Scientist: What surface does the binder cover on this target, an EthD domain-containing protein from Pseudonocardiaceae?

Colleague: A mostly helical patch with loops at its edges, where aromatic and aliphatic side chains lie among charged and polar ones. All structures and binding outcomes here are computed by a model, not measured.

Scientist: The target sequence is: MYKWNEFLTRRADFTPEQFSEYWTNVHAPLVMSVPGVRKHAIRYVQQHNTGLVPEGVPAAPYDGVVEVWFESMETFQAIADSENWDAALKDVDNFADTSKTVVLITTEEVVYEQ

The starting design, an 82-residue minibinder, is: QSELRKEFRENLREYRELVFEFAEADEDDGSGGEAAELILEFQEEIVAFYNEEKETKQSIKSFRELLAKMRAALKAAKAAAQ

Folding the sequences together gives this model.
Amino acid sequence: MYKWNEFLTRRADFTPEQFSEYWTNVHAPLVMSVPGVRKHAIRYVQQHNTGLVPEGVPAAPYDGVVEVWFESMETFQAIADSENWDAALKDVDNFADTSKTVVLITTEEVVYEQ
Amino acid sequence: QSELRKEFRENLREYRELVFEFAEADEDDGSGGEAAELILEFQEEIVAFYNEEKETKQSIKSFRELLAKMRAALKAAKAAAQ
Repeated sequence: MYKWNEFLTRRADFTPEQFSEYWTNVHAPLVMSVPGVRKHAIRYVQQHNTGLVPEGVPAAPYDGVVEVWFESMETFQAIADSENWDAALKDVDNFADTSKTVVLITTEEVVYEQ
Repeated sequence: QSELRKEFRENLREYRELVFEFAEADEDDGSGGEAAELILEFQEEIVAFYNEEKETKQSIKSFRELLAKMRAALKAAKAAAQ
């Protein structure tokens, strides 16, 4: 099982509120319209930066993190081949500065759980 | 203006709910045409709203008209599935 972690920076002319509003209410529905996403995404989460950082800790230069869990790289390719995927990709430019977007694909080890 | 902003946010929430209803119904294989087009039309109107930074009666009217079309398309899709 893999996790897509995509780090987003808001458009220069957006406030954090405008970024989060568009991302959740406009972009997320467009992503969910992609059949491959509905079929293969195990979990889809938007992490919205709260701006809360402990004193002395450097803040991350991102406004949000896209988190998508999927089974395999083959299922990811199936998502990318789906109808509407290109429209979902293009829409990112409407709320984020895609020149600053970075991606980290991870596997996870659960070290502790309460 | 405060009232127009509230109405815009209500329209966004309704849009999101309608798209989720389409996704949960598992009927999007028949909706690749009209439903997808309506989603993109709504997205284009929203982008224009954010780019012009104004809430107007015309923008709100346009959003409501698109929502009405989406509601009708969802009703038709549910009827066809039964």

How do they meet?

Colleague: The binder's first helix runs past the target's Glu17, Glu21, Asn25, Pro29 and Arg38. Its second covers the target's Phe14, Tyr22 and Val26 and reaches Arg11, Asp91 and Asn94. Each candidate is made from the best design so far, the reference, and compared with it.

Scientist: Does E44I, in the second helix, impair binding?

Colleague: Yes, predicted binding is impaired. The binder's Glu44 has no lasting contact with the target, yet with isoleucine the model finds no reliable pose. No lost contact explains this, and the starting design remains the reference.

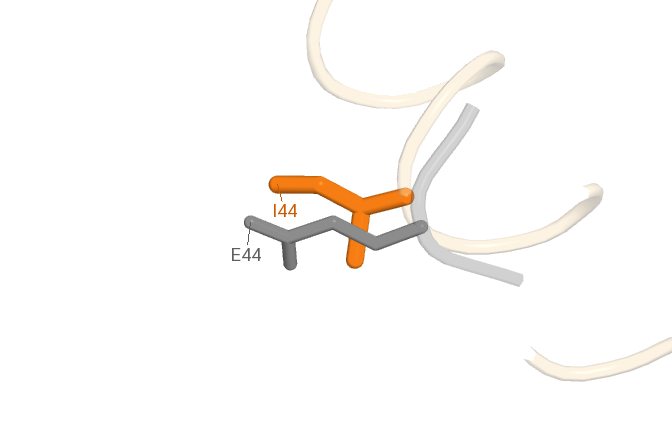
E44I, with the old side chain in gray and the new in orange; target residues, blue in these close-ups, are too distant to appear here. Each close-up shows one of several predicted models, with close polar atoms joined by dashes; some don't hold up in repeat predictions, and the text doesn't count them.

Scientist: After Y50N, in the same helix, does the binder attach better?

Colleague: No, it is predicted to attach less well. The binder's Tyr50 lies against the target's Phe14, Gln18 and Tyr22 and hydrogen-bonds to Glu21. With asparagine, no dependable pose emerges. That short amide probably cannot cover the aromatic patch as a ring does, so tyrosine stays.

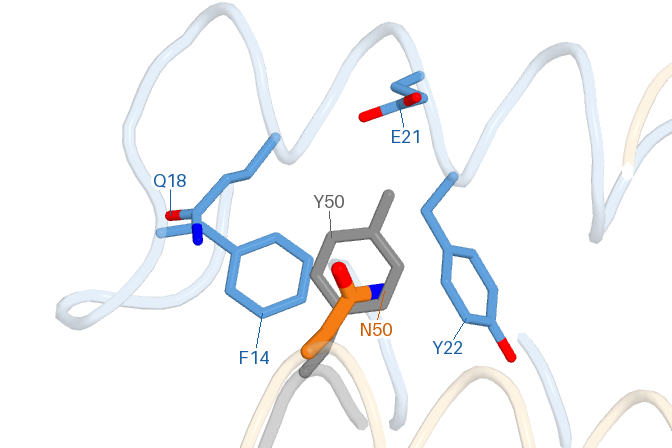
Y50N with the target's Phe14, Gln18, Glu21 and Tyr22.

Scientist: True or false: F20Y, in the first helix, would outperform the reference.

Colleague: True, in the prediction. The binder's Phe20 only grazes the target's Met32, whereas tyrosine rests on both Pro29 and Met32. Elsewhere, the binder's Tyr15, Arg16 and Leu40 gain contact with the target's Val26, Asn25 and Ala87, respectively. The added hydroxyl has no identified hydrogen-bond partner, so the benefit may come from better seating of the ring. This becomes the reference.

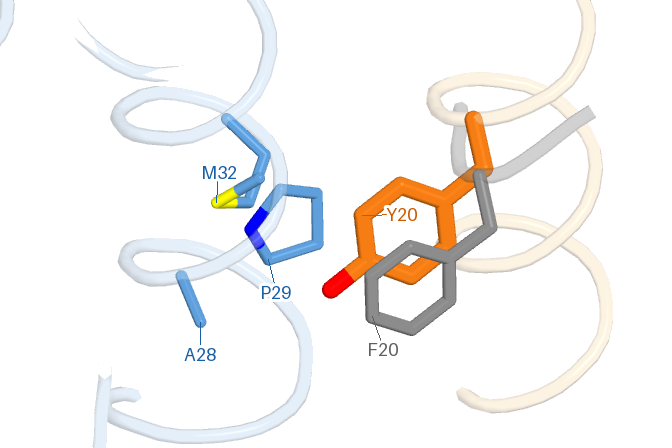
F20Y with the target's Ala28, Pro29 and Met32.

Scientist: Could R9K in the first helix, together with N51D in the second, boost binding?

Colleague: Yes, the pair is expected to boost it. In this reference, the binder's Arg9 just brushes the target's Glu21, while lysine forms a salt bridge with Glu17. Asp51 turns Asn51's hydrogen bond with the target's Arg11 into a salt bridge. The binder's Arg5 also pairs with Glu17, though its Tyr50 stops leaning on Glu21. Matching charges plausibly helps, but neither substitution can be credited alone. Both are carried forward.

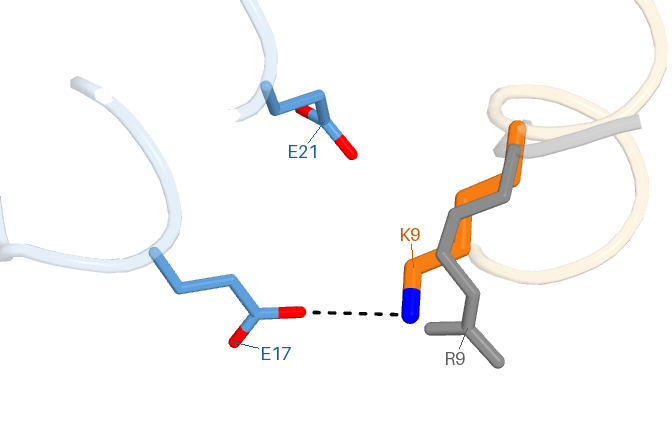
R9K with the target's Glu17 and Glu21.

Scientist: Does F8I, in the first helix, weaken binding?

Colleague: Yes, predicted binding is much weaker. The binder's Phe8 hardly reaches the target's Glu21, yet isoleucine leaves the model unable to place the binder reliably. So slight a contact does not explain the loss; perhaps the ring supports the binder's own fold. Phenylalanine stays.

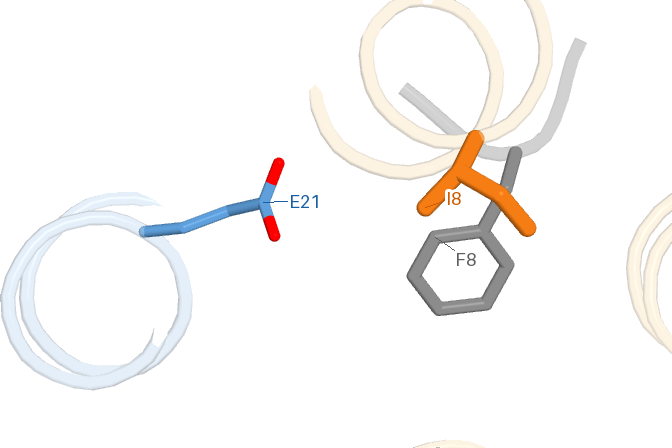
F8I with the target's Glu21.

Scientist: Does the binder hold on better with L12Q, one turn further along?

Colleague: No, it is predicted to hold far less well. The binder's Leu12 nestles against the target's Glu21 and Asn25, and glutamine yields no trustworthy pose. Although those neighbors are polar, their side chains also contain carbon surface, which a nonpolar residue probably covers better. The reference stands.

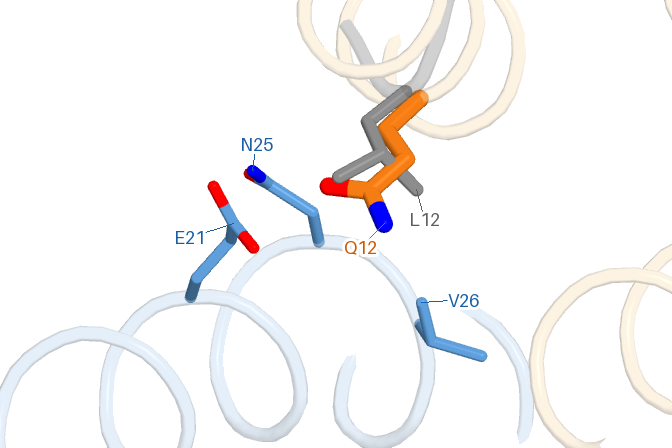
L12Q with the target's Glu21, Asn25 and Val26.

Scientist: True or false: A23L, later in that helix, would beat the reference.

Colleague: True, the model favors it. The binder's Ala23 touches the target's Ser33 and Arg38, and leucine keeps both while reaching Met32, a natural partner for a larger nonpolar group. The binder's Arg16 gains the target's Thr24, and its Ile39 gains Ser33. The added packing seems to outweigh three losses: salt bridges from the binder's Glu27 to Arg38 and Asp51 to Arg11, and Tyr50's contact with Gln18. Leu23 is kept.

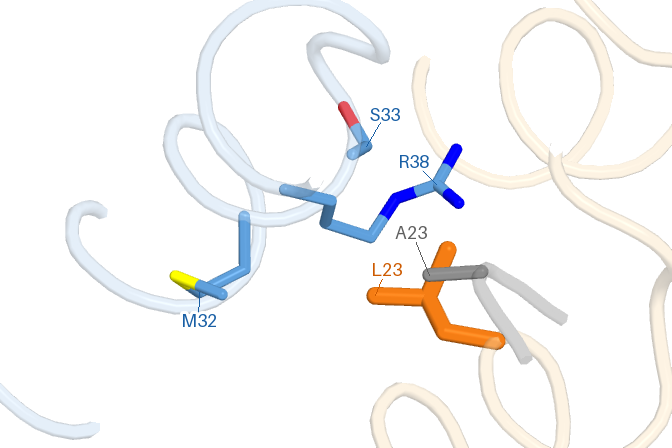
A23L with the target's Met32, Ser33 and Arg38.

Scientist: Could E27D, near the end of the first helix, strengthen binding?

Colleague: No, computed binding stays about level. The binder's Glu27 has no steady partner on the target in this reference, and the shorter aspartate, with the same charge, finds none either. Glutamate stays.

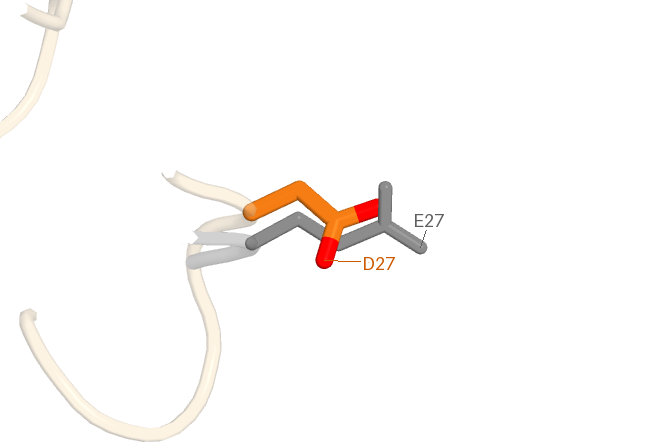
E27D, with no target residue near enough to draw.

Scientist: Do E37Y and I46V, both in the second helix, impair binding?

Colleague: Yes, together they lower predicted binding. Tyr37 removes the like-charge pairing of the binder's Glu37 with the target's Glu83 but makes no lasting contact. Val46 keeps Ile46's contact with the target's Val26 and adds Tyr22. The binder's Gln43 shifts from the target's Leu30 to Val26, and its Tyr50 regains Gln18, but its Ile39 and Leu40 lose Ser33 and Ala87. The helix may sit less favorably, though the blame cannot be divided. Neither substitution is kept.

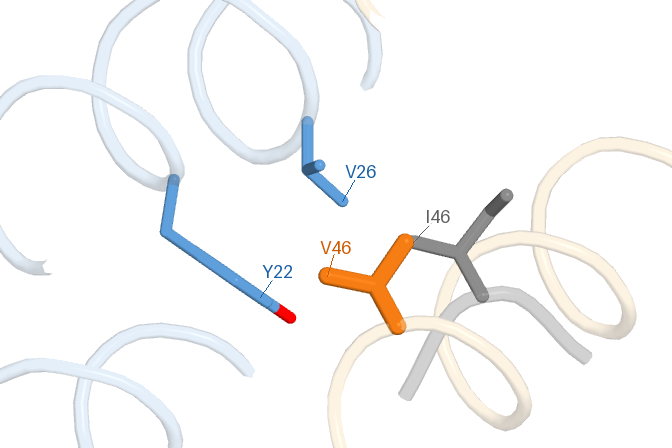
I46V with the target's Tyr22 and Val26, the old binder laid onto the new pose.

Scientist: Back in the first helix, does the binder attach better after L12I?

Colleague: No, it is predicted to attach about as before. Isoleucine keeps leucine's contacts with the target's Glu21 and Asn25 and adds Val26. The binder's Phe8 settles on Glu21 and its Asp51 regains Arg11, while its Ile39 and Gln43 lose Ser33 and Leu30. Given the glutamine result, nonpolar character seems to matter more here than branching. The reference keeps leucine.

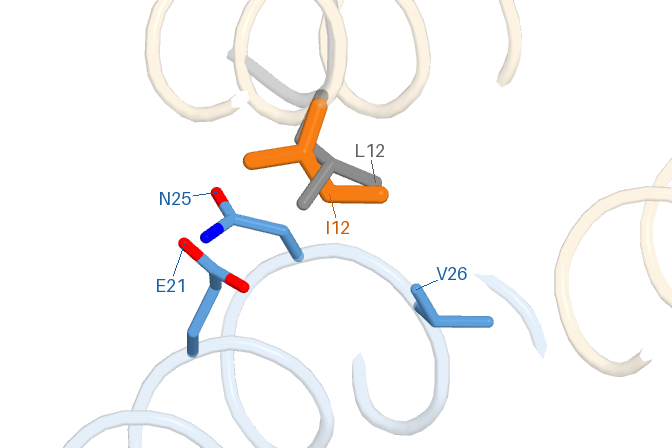
L12I with the target's Glu21, Asn25 and Val26.

Scientist: True or false: K57G, in a binder loop, would outperform the reference.

Colleague: True, as modelled. Neither lysine nor glycine is in steady contact with the target, so the contacts offer no explanation. Glycine allows backbone angles that other residues resist and might ease the turn, but that is conjecture. Gly57 joins the reference.

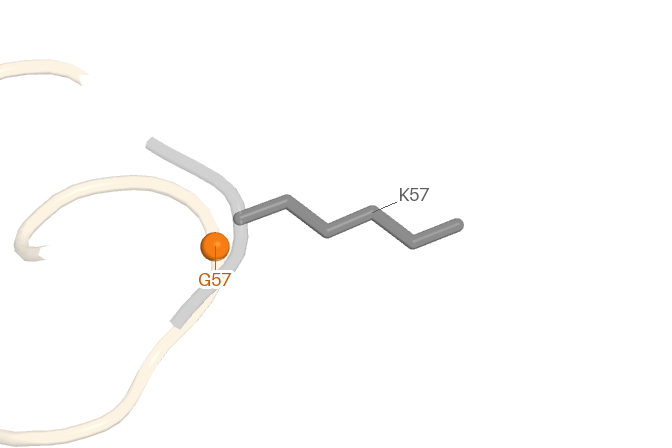
K57G, with no target residue within drawing distance.

Scientist: Could R16Q, in the middle of the first helix, boost binding?

Colleague: No, it is expected to reduce binding. The binder's Arg16 stretches across the target's Thr24, Asn25 and Pro29 and hydrogen-bonds to Asn25. Glutamine still touches Asn25 and Pro29, but gives up the packing on Thr24 and bonds to that residue's backbone instead of to Asn25. New contacts from the binder's Tyr15 to Val26 and Val47 to Tyr22 do not compensate. Arginine's longer reach probably suits this stretch, and it stays.

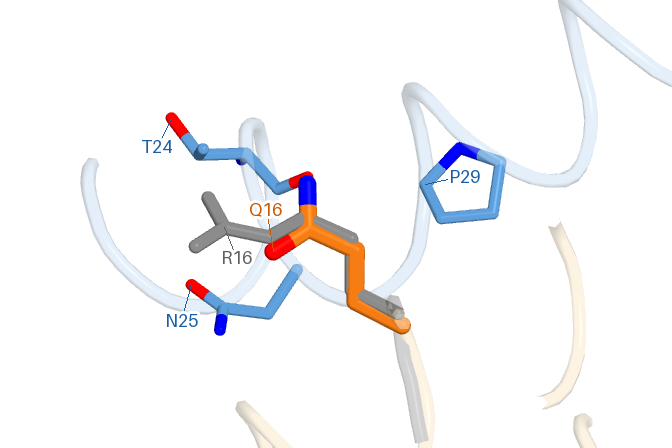
R16Q with the target's Thr24, Asn25 and Pro29.

Scientist: Does D51Y, in the second helix, harm binding?

Colleague: No, it improves predicted binding. The binder's Asp51 has no persistent contact in this reference. Tyrosine lies against the target's Phe14 and Asn94 and hydrogen-bonds to the Asn94 backbone. Next door, the binder's Tyr50 gains packing on Glu21 and hydrogen bonds to Glu21 and the Gln18 backbone, although its Leu40 loses Ala87. A ring with a polar tip seems well matched to an aromatic surface bordered by backbone groups. This is the new reference.

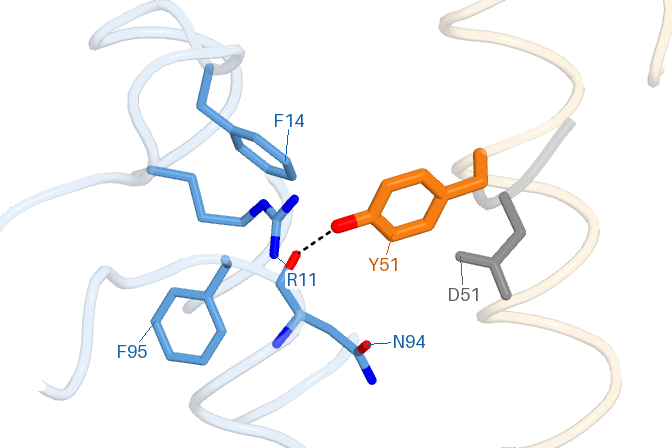
D51Y with the target's Arg11, Phe14, Asn94 and Phe95.

Scientist: With E44I made on this reference, does the binder attach better?

Colleague: No, it is again predicted to attach less well. Neither residue at position 44 holds a contact with the target, and the binder's Tyr51 even gains packing and a hydrogen bond with Arg11. The contacts leave the loss unexplained. Glutamate may better support the binder's helix, and it is retained.

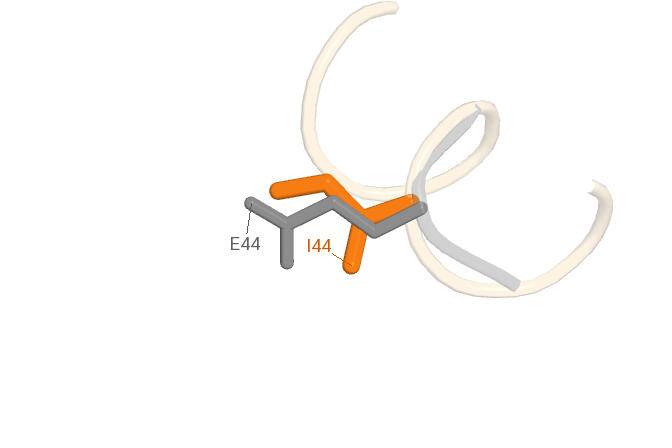
E44I on the later reference, with no target residue close enough to show.

Scientist: True or false: D29K, at the end of the first helix, would beat the reference.

Colleague: False, the two roughly tie in the prediction. The charge is reversed, but neither side chain engages the target steadily, which may be why it matters so little. The binder keeps Asp29.

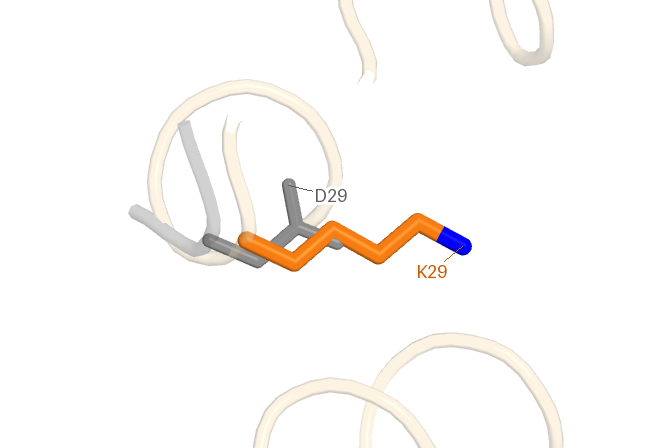
D29K, with no target residue in range.

Scientist: Could E34D, early in the second helix, improve binding?

Colleague: No, binding is expected to stay about level. The substitution shortens an acidic side chain that has no regular partner on the target before or after. The reference is unchanged.

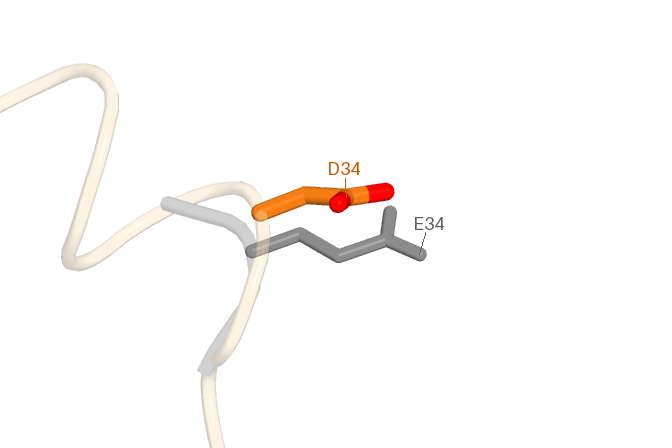
E34D, with no target residue near enough to appear.

Scientist: Does E3A, near the binder's amino terminus, impair binding?

Colleague: No, predicted binding is essentially intact. Neither glutamate nor alanine makes a lasting contact with the target, and both suit a helix. With no clear gain, Glu3 stays.

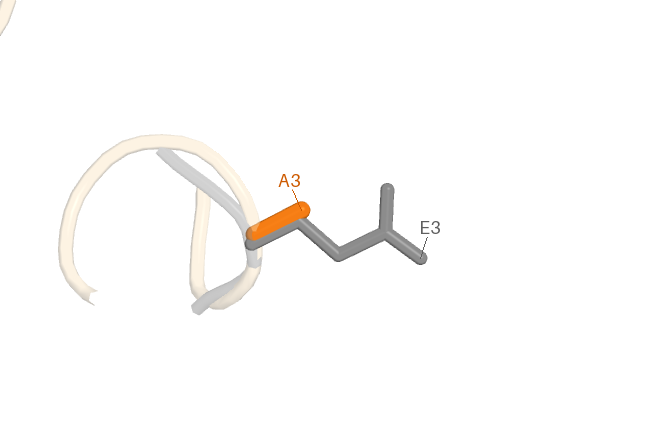
E3A, with no target residue close enough to draw.

Scientist: Which design comes out best overall?

Colleague: The one carrying R9K, F20Y, A23L, K57G and tyrosine at position 51, reached through N51D and then D51Y. It is predicted to bind far better than the starting design, with a confidently modelled interface.

Its sequence is: QSELRKEFKENLREYRELVYEFLEADEDDGSGGEAAELILEFQEEIVAFYYEEKETGQSIKSFRELLAKMRAALKAAKAAAQ

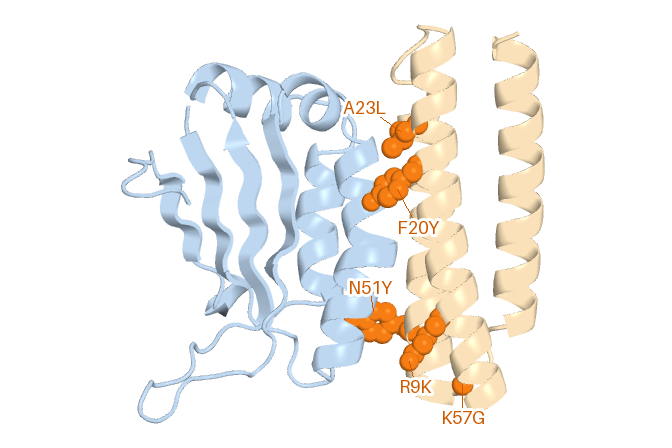
The whole final complex, with the target in pale blue, the binder in pale orange and side chains that differ from the start as orange spheres.

Scientist: So what does this target want from a binder?

Colleague: Along the binder's first helix, the predictions favor positive side chains at 5 and 9 facing the target's Glu17, leucine or isoleucine at 12 against Glu21 and Asn25, and a long arginine at 16 spanning Thr24, Asn25 and Pro29. Tyrosine at 20 and leucine at 23 cover the nonpolar patch around the target's Pro29 and Met32.

Along the second helix, they favor tyrosines at 50 and 51, whose rings meet the target's Phe14 while they hydrogen-bond to Glu21 and to nearby backbone. In the final model, the binder's Gln43 also bonds to Asp91, its Ile46 rests on Val26, and its Lys54 pairs with Asp13.

The predictions argue against glutamine at binder positions 12 or 16, asparagine at 50, and E37Y combined with I46V. They also favor Phe8 and Glu44 over isoleucine, and glycine over lysine at 57, so a position with little or no target contact is not necessarily free to change.